Editing an antibody against a barstar-like protein

The target is a Streptomyces protein containing a barstar (barnase inhibitor) domain. Its site spans several helices and a glycine-rich loop, mixing acidic, basic and nonpolar side chains.

Target sequence: MTLDPRPLAPALAAAEEAGWGVVRLDLDGVRSKAALMRRCARALAAPEWFGGNWDALADVLADLSWLPEAPGRLLAVTSWRGYAAERPEDWDTLTEVLEGAADFWREQRERDGAPPLTVLLSA

Starting antibody Fv, heavy and light variable domains: VH: EVQLVESGGGLVQPGGSLRLSCAASGFDLGDYSMHWVRQAPGKGLEWVARIRLSRGIIRYADSVKGRFTISADTSKNTAYLQMNSLRAEDTAVYYCARTDYPRKGSIGGLDYWGQGTLVTVSS VL: DIQMTQSPSSLSASVGDRVTITCRASQDISSLDNNFLAWYQQKPGKAPKLLIYWADKLQSGVPSRFSGSGSGTDFTLTISSLQPEDFATYYCQQYEDFPWTFGQGTKVEIK

This is the structural model for those sequences.
């Protein structure tokens, strides 16, 4: 998938109509990897064992078993431009991890009908 | 019983190629990260590469990037290390190992290791 | 890259002694109050064996005389009462960021 920015409101409305779970990853004020990992932990309601490195983030995004059951999930990344400008290399890594997670769930859906994960960058 | 068995080591000339295999039993390698770690004779441990199929993330040490390729075949429960453009400094015992995690994020630590397979790169 | 430095490089001790090995990371290897540090034991001709992960968690099947402590950049492996089977080389390893890196090893000799 591509992470081109897209309108948030239509995506939220579509997710609500489909009964999808929504995770909002708001990066307002986030300017460090440590702050990013804290924000990810909060947005995902991550278990206490979430380690907080990139590997750990990829792991929790490929699990999600603690979240309410849903036919699909939307992960909406908001207020991200400040972080992307301040931490461009970390931003590249985050987007790669998010894309990998979406790809993982797409493969699981094709194999076993697992709920998809859609990642959106808000416009 | 968890077992990892490496094979494919041997004597090869500089510039040559070898493919190492790591046959896993007692667990599904798709549920874990698989790693290669090498140890030159009389020296310490050097991490070489990691694959996590479920996250689509592959990482390499700088010393092998572009020359080695890590892969896995879940139908054979086997991981591989394709080694090209071999150099004398690649001479080592190569271990495969897994990261200890059940299903809920990275726990860290390489909890099971194979016996190792010797690669000798010499004229 | 995160460099891991162990001290001492080698030591000799008697059965029953308390042994400590230190490991220093070139930068903080913690995140969300987790320390990304493991300890391994390697006997001659054998593969390494995981002893400790997350700096202080004992791996299943590892004797309780082994313990880990420390945070941030400074870590310690302790063997509370050295046994003859503890003759080995010990490695610390960080897994906070790639590449994953090991300390240079500490050789423990009995007697």

Numbering runs sequentially along each chain, with no antibody scheme. Antibody residues are labelled heavy or light; all others belong to the target. Every structure and binding outcome here is computed, not measured.

Initially, heavy Arg50 pairs with Asp55, and heavy Arg52 and Arg55 with Asp59, while the light chain covers the loop around Gly52. Each mutant is made from the baseline, the best design so far, and compared with it.

Next to the baseline, the light F36R/E96I mutant is predicted to bind worse. Light Phe36 lies against Gly51, Gly52 and Asn53, and light Glu96 forms a salt bridge with Lys33. The mutant gives up both the ring and the charge pair and has no reliable pose, but either edit could be responsible.

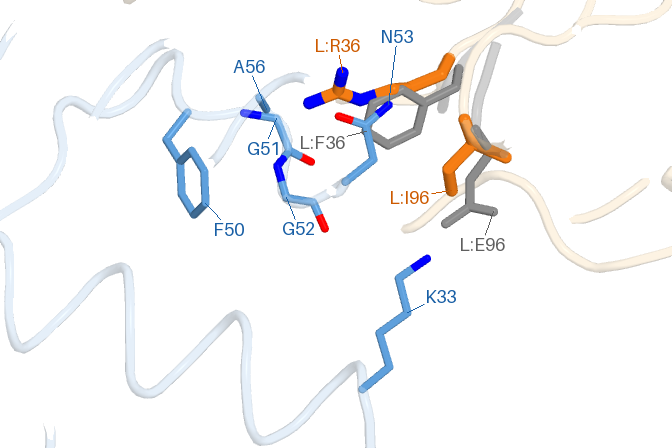
Light F36R/E96I laid onto the baseline pose near Lys33 and Gly51 to Asn53, with old side chains gray, new ones orange and target residues blue. Only one of the repeated predictions is pictured each time, with dashes for its possible hydrogen bonds; the text follows the consensus of the predictions, so the two can differ.

Should light S31K be made, recognition is expected to improve. The serine touches Gly52 and hydrogen-bonds to its backbone. Lysine loses that bond but packs against Lys33 and Ala34 as well as Gly52, so its long carbon stem probably supplies the benefit. Elsewhere, heavy Arg59 gains a salt bridge with target Glu96, while light Leu32 slips off Met37 and light Phe98 off Asp55. This mutant becomes the baseline.

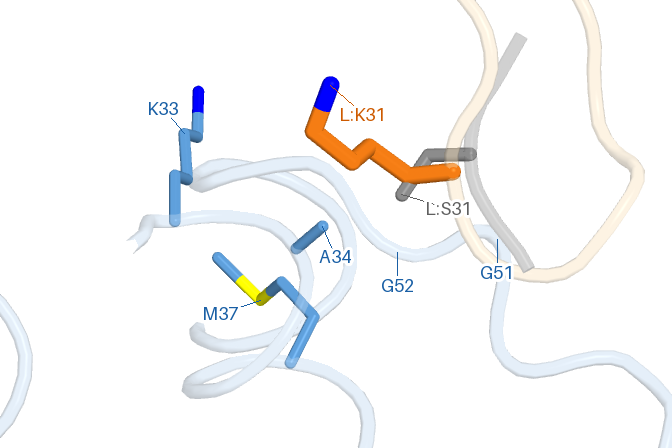
Light S31K beside Lys33, Ala34 and Gly52.

In the model, light D97E appears to compromise binding. The aspartate forms a salt bridge with Lys33 and a hydrogen bond to Trp54, close to the like-charged Asp90. Glutamate keeps the charge, yet no dependable pose emerges. Its extra carbon may misplace the carboxylate among these neighbours.

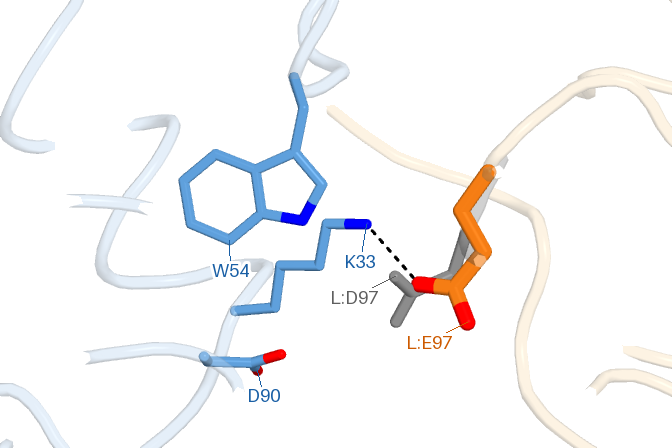
Light D97E with Lys33, Trp54 and Asp90.

The light F98I edit hurts predicted binding. The phenylalanine rests against Trp54, whereas isoleucine makes no lasting target contact. A shorter, branched side chain apparently cannot stand in for the ring.

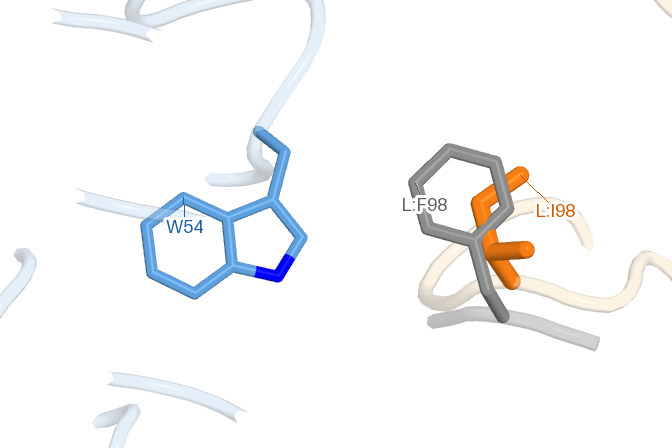
Light F98I next to Trp54.

The mutant bearing heavy R52L/light D97N is predicted to hold the target far less well than the baseline. Heavy Arg52 forms salt bridges with Asp55 and Asp59 and a hydrogen bond to the Asp55 backbone; light Asp97 pairs with Lys33. Both charges disappear, and the complex cannot be placed with confidence. Lost charge pairing is a plausible cause, though the two edits cannot be separated.

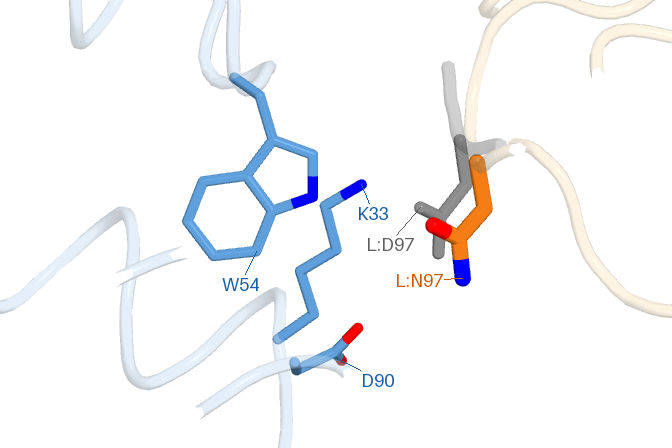
Light D97N with Lys33, Trp54 and Asp90.

Compared with the baseline, light Y95F gives better computed binding. Both residues hydrogen-bond to Asn53 through their backbone, so removing the hydroxyl costs no target contact. Heavy Pro102 newly packs against Asn53, suggesting an indirect benefit from small shifts nearby. The edit is kept.

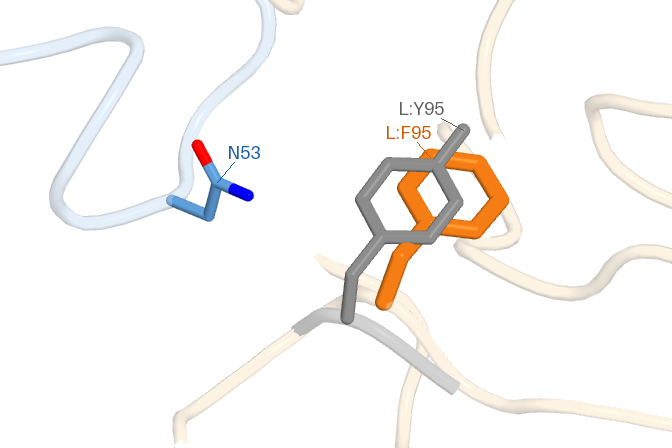
Light Y95F beside Asn53.

With heavy R59A, recognition is expected to deteriorate. Alanine cannot reach target Glu96, so the arginine's salt bridge goes. Heavy Pro102 also leaves Asn53 and Asp55, and heavy Lys104 loses a backbone hydrogen bond with Trp49. The charge pair may help seat the whole heavy chain.

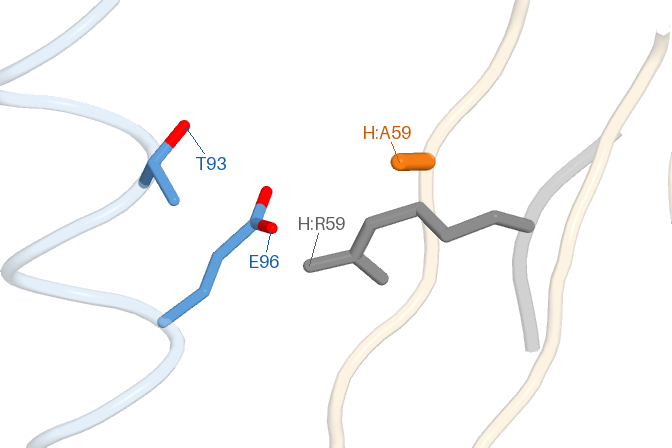
Heavy R59A near target Thr93 and Glu96.

Heavy R103Y appears to compromise modelled binding severely. The arginine packs against Trp49, and with tyrosine there is no trustworthy pose. An aromatic partner might seem suitable for tryptophan, but arginine's flexibility and positive charge probably fit this acid-flanked spot better.

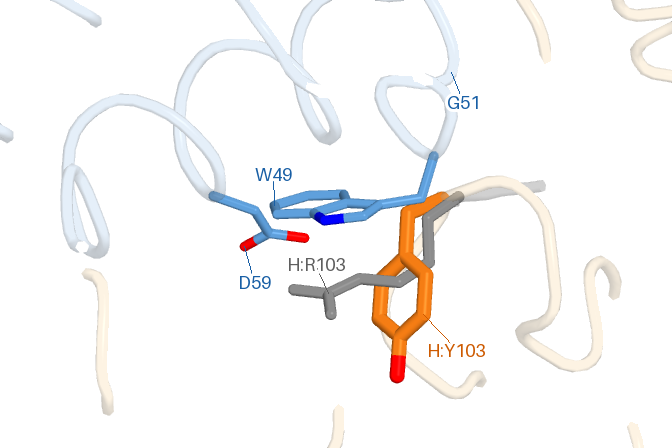
Heavy R103Y among Trp49, Gly51 and Asp59.

The heavy K104M edit is predicted to hurt binding. Lysine lies along Trp49, and their backbones share a hydrogen bond. Methionine only grazes Trp49, that bond is lost, and heavy Pro102 leaves Asn53. Similar length is seemingly not enough without the charged tip.

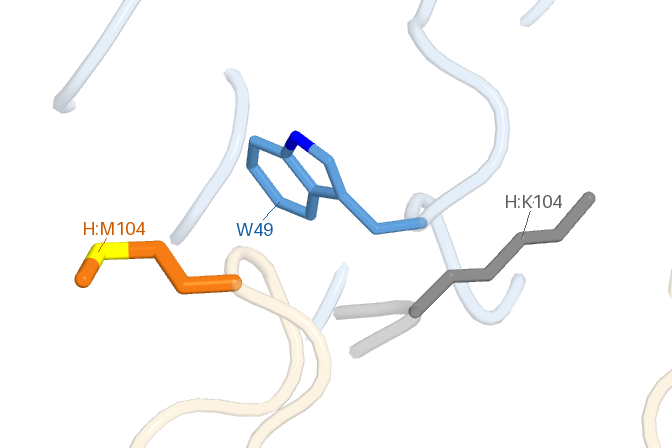
Heavy K104M at Trp49, with the old binder laid onto the new pose.

The light L32T mutant is predicted to grip the target far more weakly than the baseline. Leucine nestles among Met37, Arg38, Phe50 and Gly52 in the baseline model. Threonine, shorter and more polar, likely leaves this largely nonpolar hollow unfilled, and no reliable pose is found.

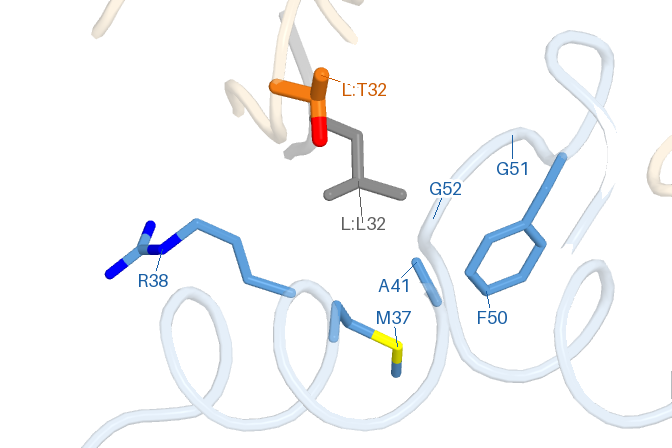
Light L32T laid onto the baseline pose near Met37, Arg38 and Phe50.

Next to the baseline, light L32D/F36W has far worse computed binding. One edit puts a charge in the leucine's hollow; the other enlarges the ring lying on Gly51 to Asn53. The pose becomes uncertain. Given the threonine result, losing leucine could suffice, so tryptophan cannot be judged separately.

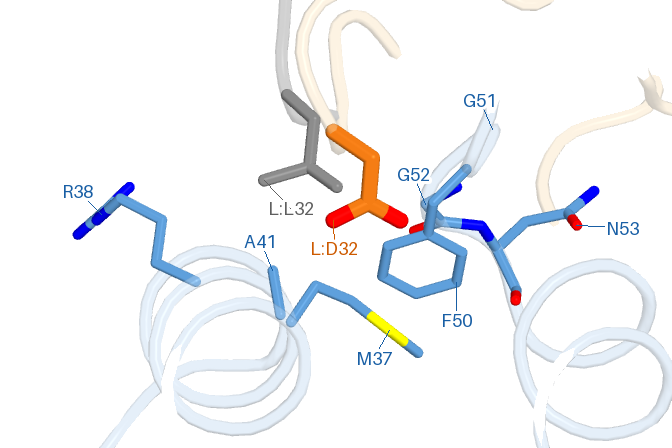
Light L32D laid onto the baseline pose near Met37, Arg38 and Phe50.

Should light F36Q be made, recognition is expected to deteriorate sharply. This edit isolates the phenylalanine on Gly51, Gly52 and Asn53, and no convincing pose survives its removal. Glycines expose their backbone, which a flat ring probably covers better than a flexible, polar glutamine.

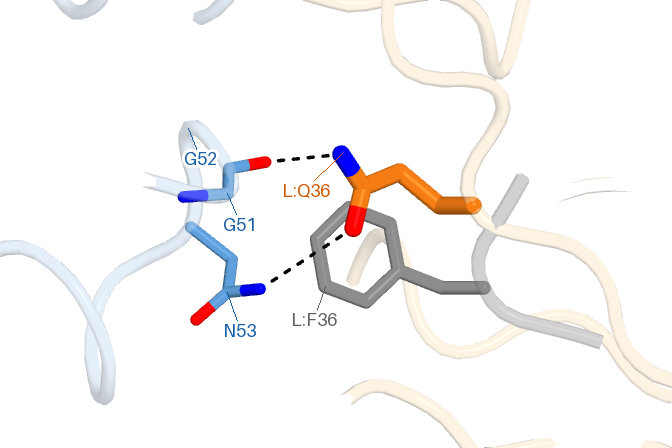
Light F36Q over Gly51, Gly52 and Asn53.

Heavy R55M appears roughly neutral in the prediction. Arginine pairs with Asp59 and touches Ala62. Methionine instead packs against Ala58, Leu61, Ala62, Gly100 and Ala101, and heavy Ile57 reaches Val97. Meanwhile heavy Arg52 loses its salt bridge with Asp55, and heavy Pro102 leaves Asn53 and Asp55. New nonpolar packing seems to offset the losses, and the baseline stays.

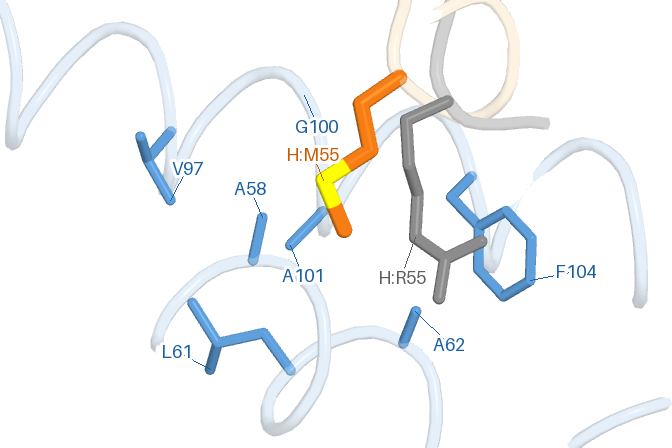
Heavy R55M with Ala58, Leu61, Ala62, Gly100 and Ala101.

The light K31Y edit hurts predicted binding badly. Lysine's contacts with Lys33, Ala34 and Gly52 give way to an unresolved pose. Since serine is tolerated and lysine preferred, a bulky, rigid ring may simply not fit here.

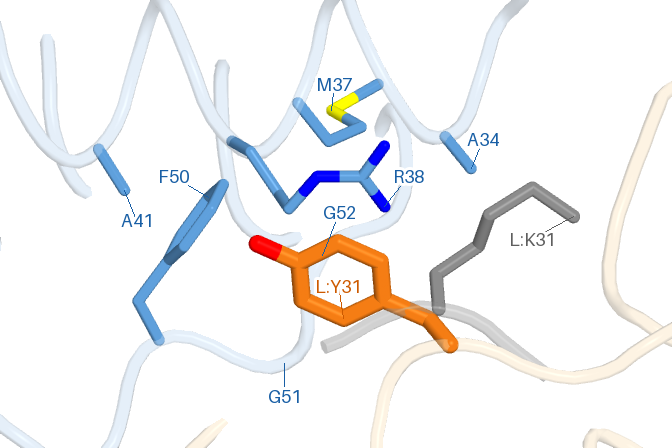
Light K31Y near Ala34, Met37 and Gly52.

The mutant bearing heavy T99S is predicted to hold the target better than the baseline. Neither residue touches it consistently. Heavy Arg55 trades its Asp59 salt bridge for a hydrogen bond to the Ala58 backbone and packing on Phe104. Light Glu96 gains a backbone hydrogen bond to Asn53 but stops packing on Lys33, and heavy Arg52 loses its pairing with Asp55. These mixed shifts do not clearly explain the gain. The edit carries forward.

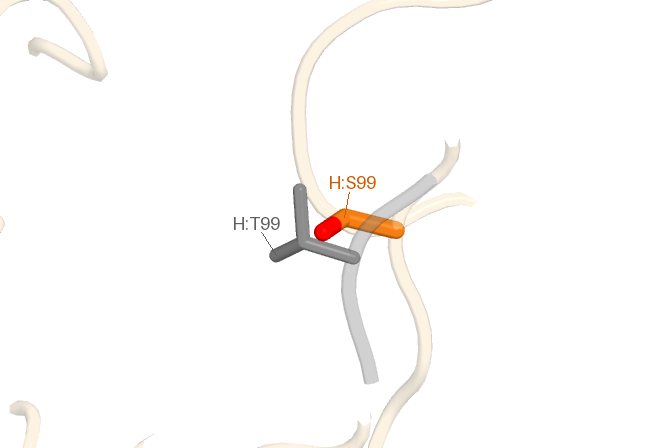
Heavy T99S, with no target residue close enough to draw.

Against that baseline, heavy P102S/light P99V shows better computed binding. Heavy Pro102 packs on Asp55 and Ala56, whereas serine only brushes Trp49 and Asp59; light position 99 makes no persistent contact either way. Heavy Arg52 regains its salt bridge with Asp55, and heavy Arg55 returns to Asp59, giving up its Ala58 hydrogen bond and Phe104 contact. Heavy Tyr101 moves from Asp59 to Asp55. Removing prolines may let the loops settle differently, but neither edit can be credited alone. Both are kept.

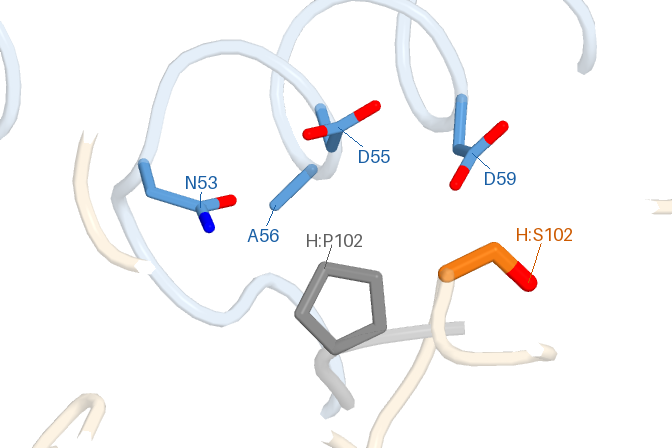
Heavy P102S near Asn53, Asp55, Ala56 and Asp59.

The best design combines heavy T99S/P102S with light S31K/Y95F/P99V. It has a confidently modelled interface and is predicted to bind far better than the starting antibody.

Final sequence: VH: EVQLVESGGGLVQPGGSLRLSCAASGFDLGDYSMHWVRQAPGKGLEWVARIRLSRGIIRYADSVKGRFTISADTSKNTAYLQMNSLRAEDTAVYYCARSDYSRKGSIGGLDYWGQGTLVTVSS VL: DIQMTQSPSSLSASVGDRVTITCRASQDISKLDNNFLAWYQQKPGKAPKLLIYWADKLQSGVPSRFSGSGSGTDFTLTISSLQPEDFATYYCQQFEDFVWTFGQGTKVEIK

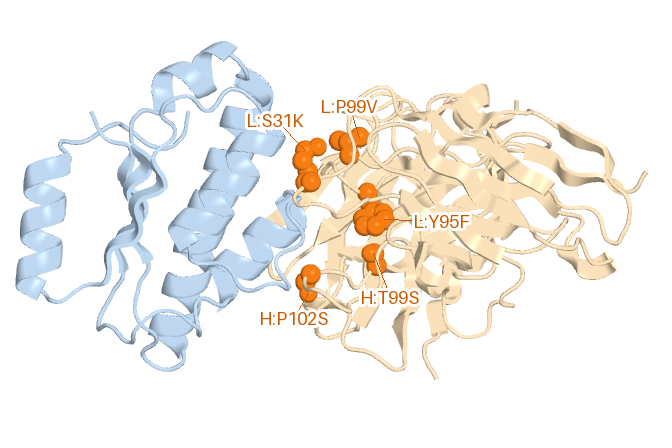
The final complex, with the target pale blue, the antibody pale orange and side chains that differ from the start as orange spheres.

The predictions favor a heavy chain that meets the target's acids with arginines: heavy Arg50 and Arg52 at Asp55, heavy Arg52 also at Asp59, and heavy Arg59 at target Glu96. Heavy Arg103 and Lys104 suit Trp49, with the arginine also reaching Asp63 in the final model. Heavy position 55 accepts either arginine or methionine.

On the light chain, they favor close-fitting nonpolar groups: light Leu32 by Met37 and Phe50, light Phe36 on the glycine loop, and light Phe98 against Trp54. Near Lys33, they prefer a slender lysine at light 31 and aspartate over glutamate at light 97, with light Glu96 supplying a salt bridge. They disfavor polar replacements for light Leu32 or Phe36, tyrosine at light 31 or heavy 103, and removing the charge from heavy 59, 103 or 104. With those anchors intact, predicted gains can come from modest edits whose side chains hardly meet the target, as at light 95 and heavy 99.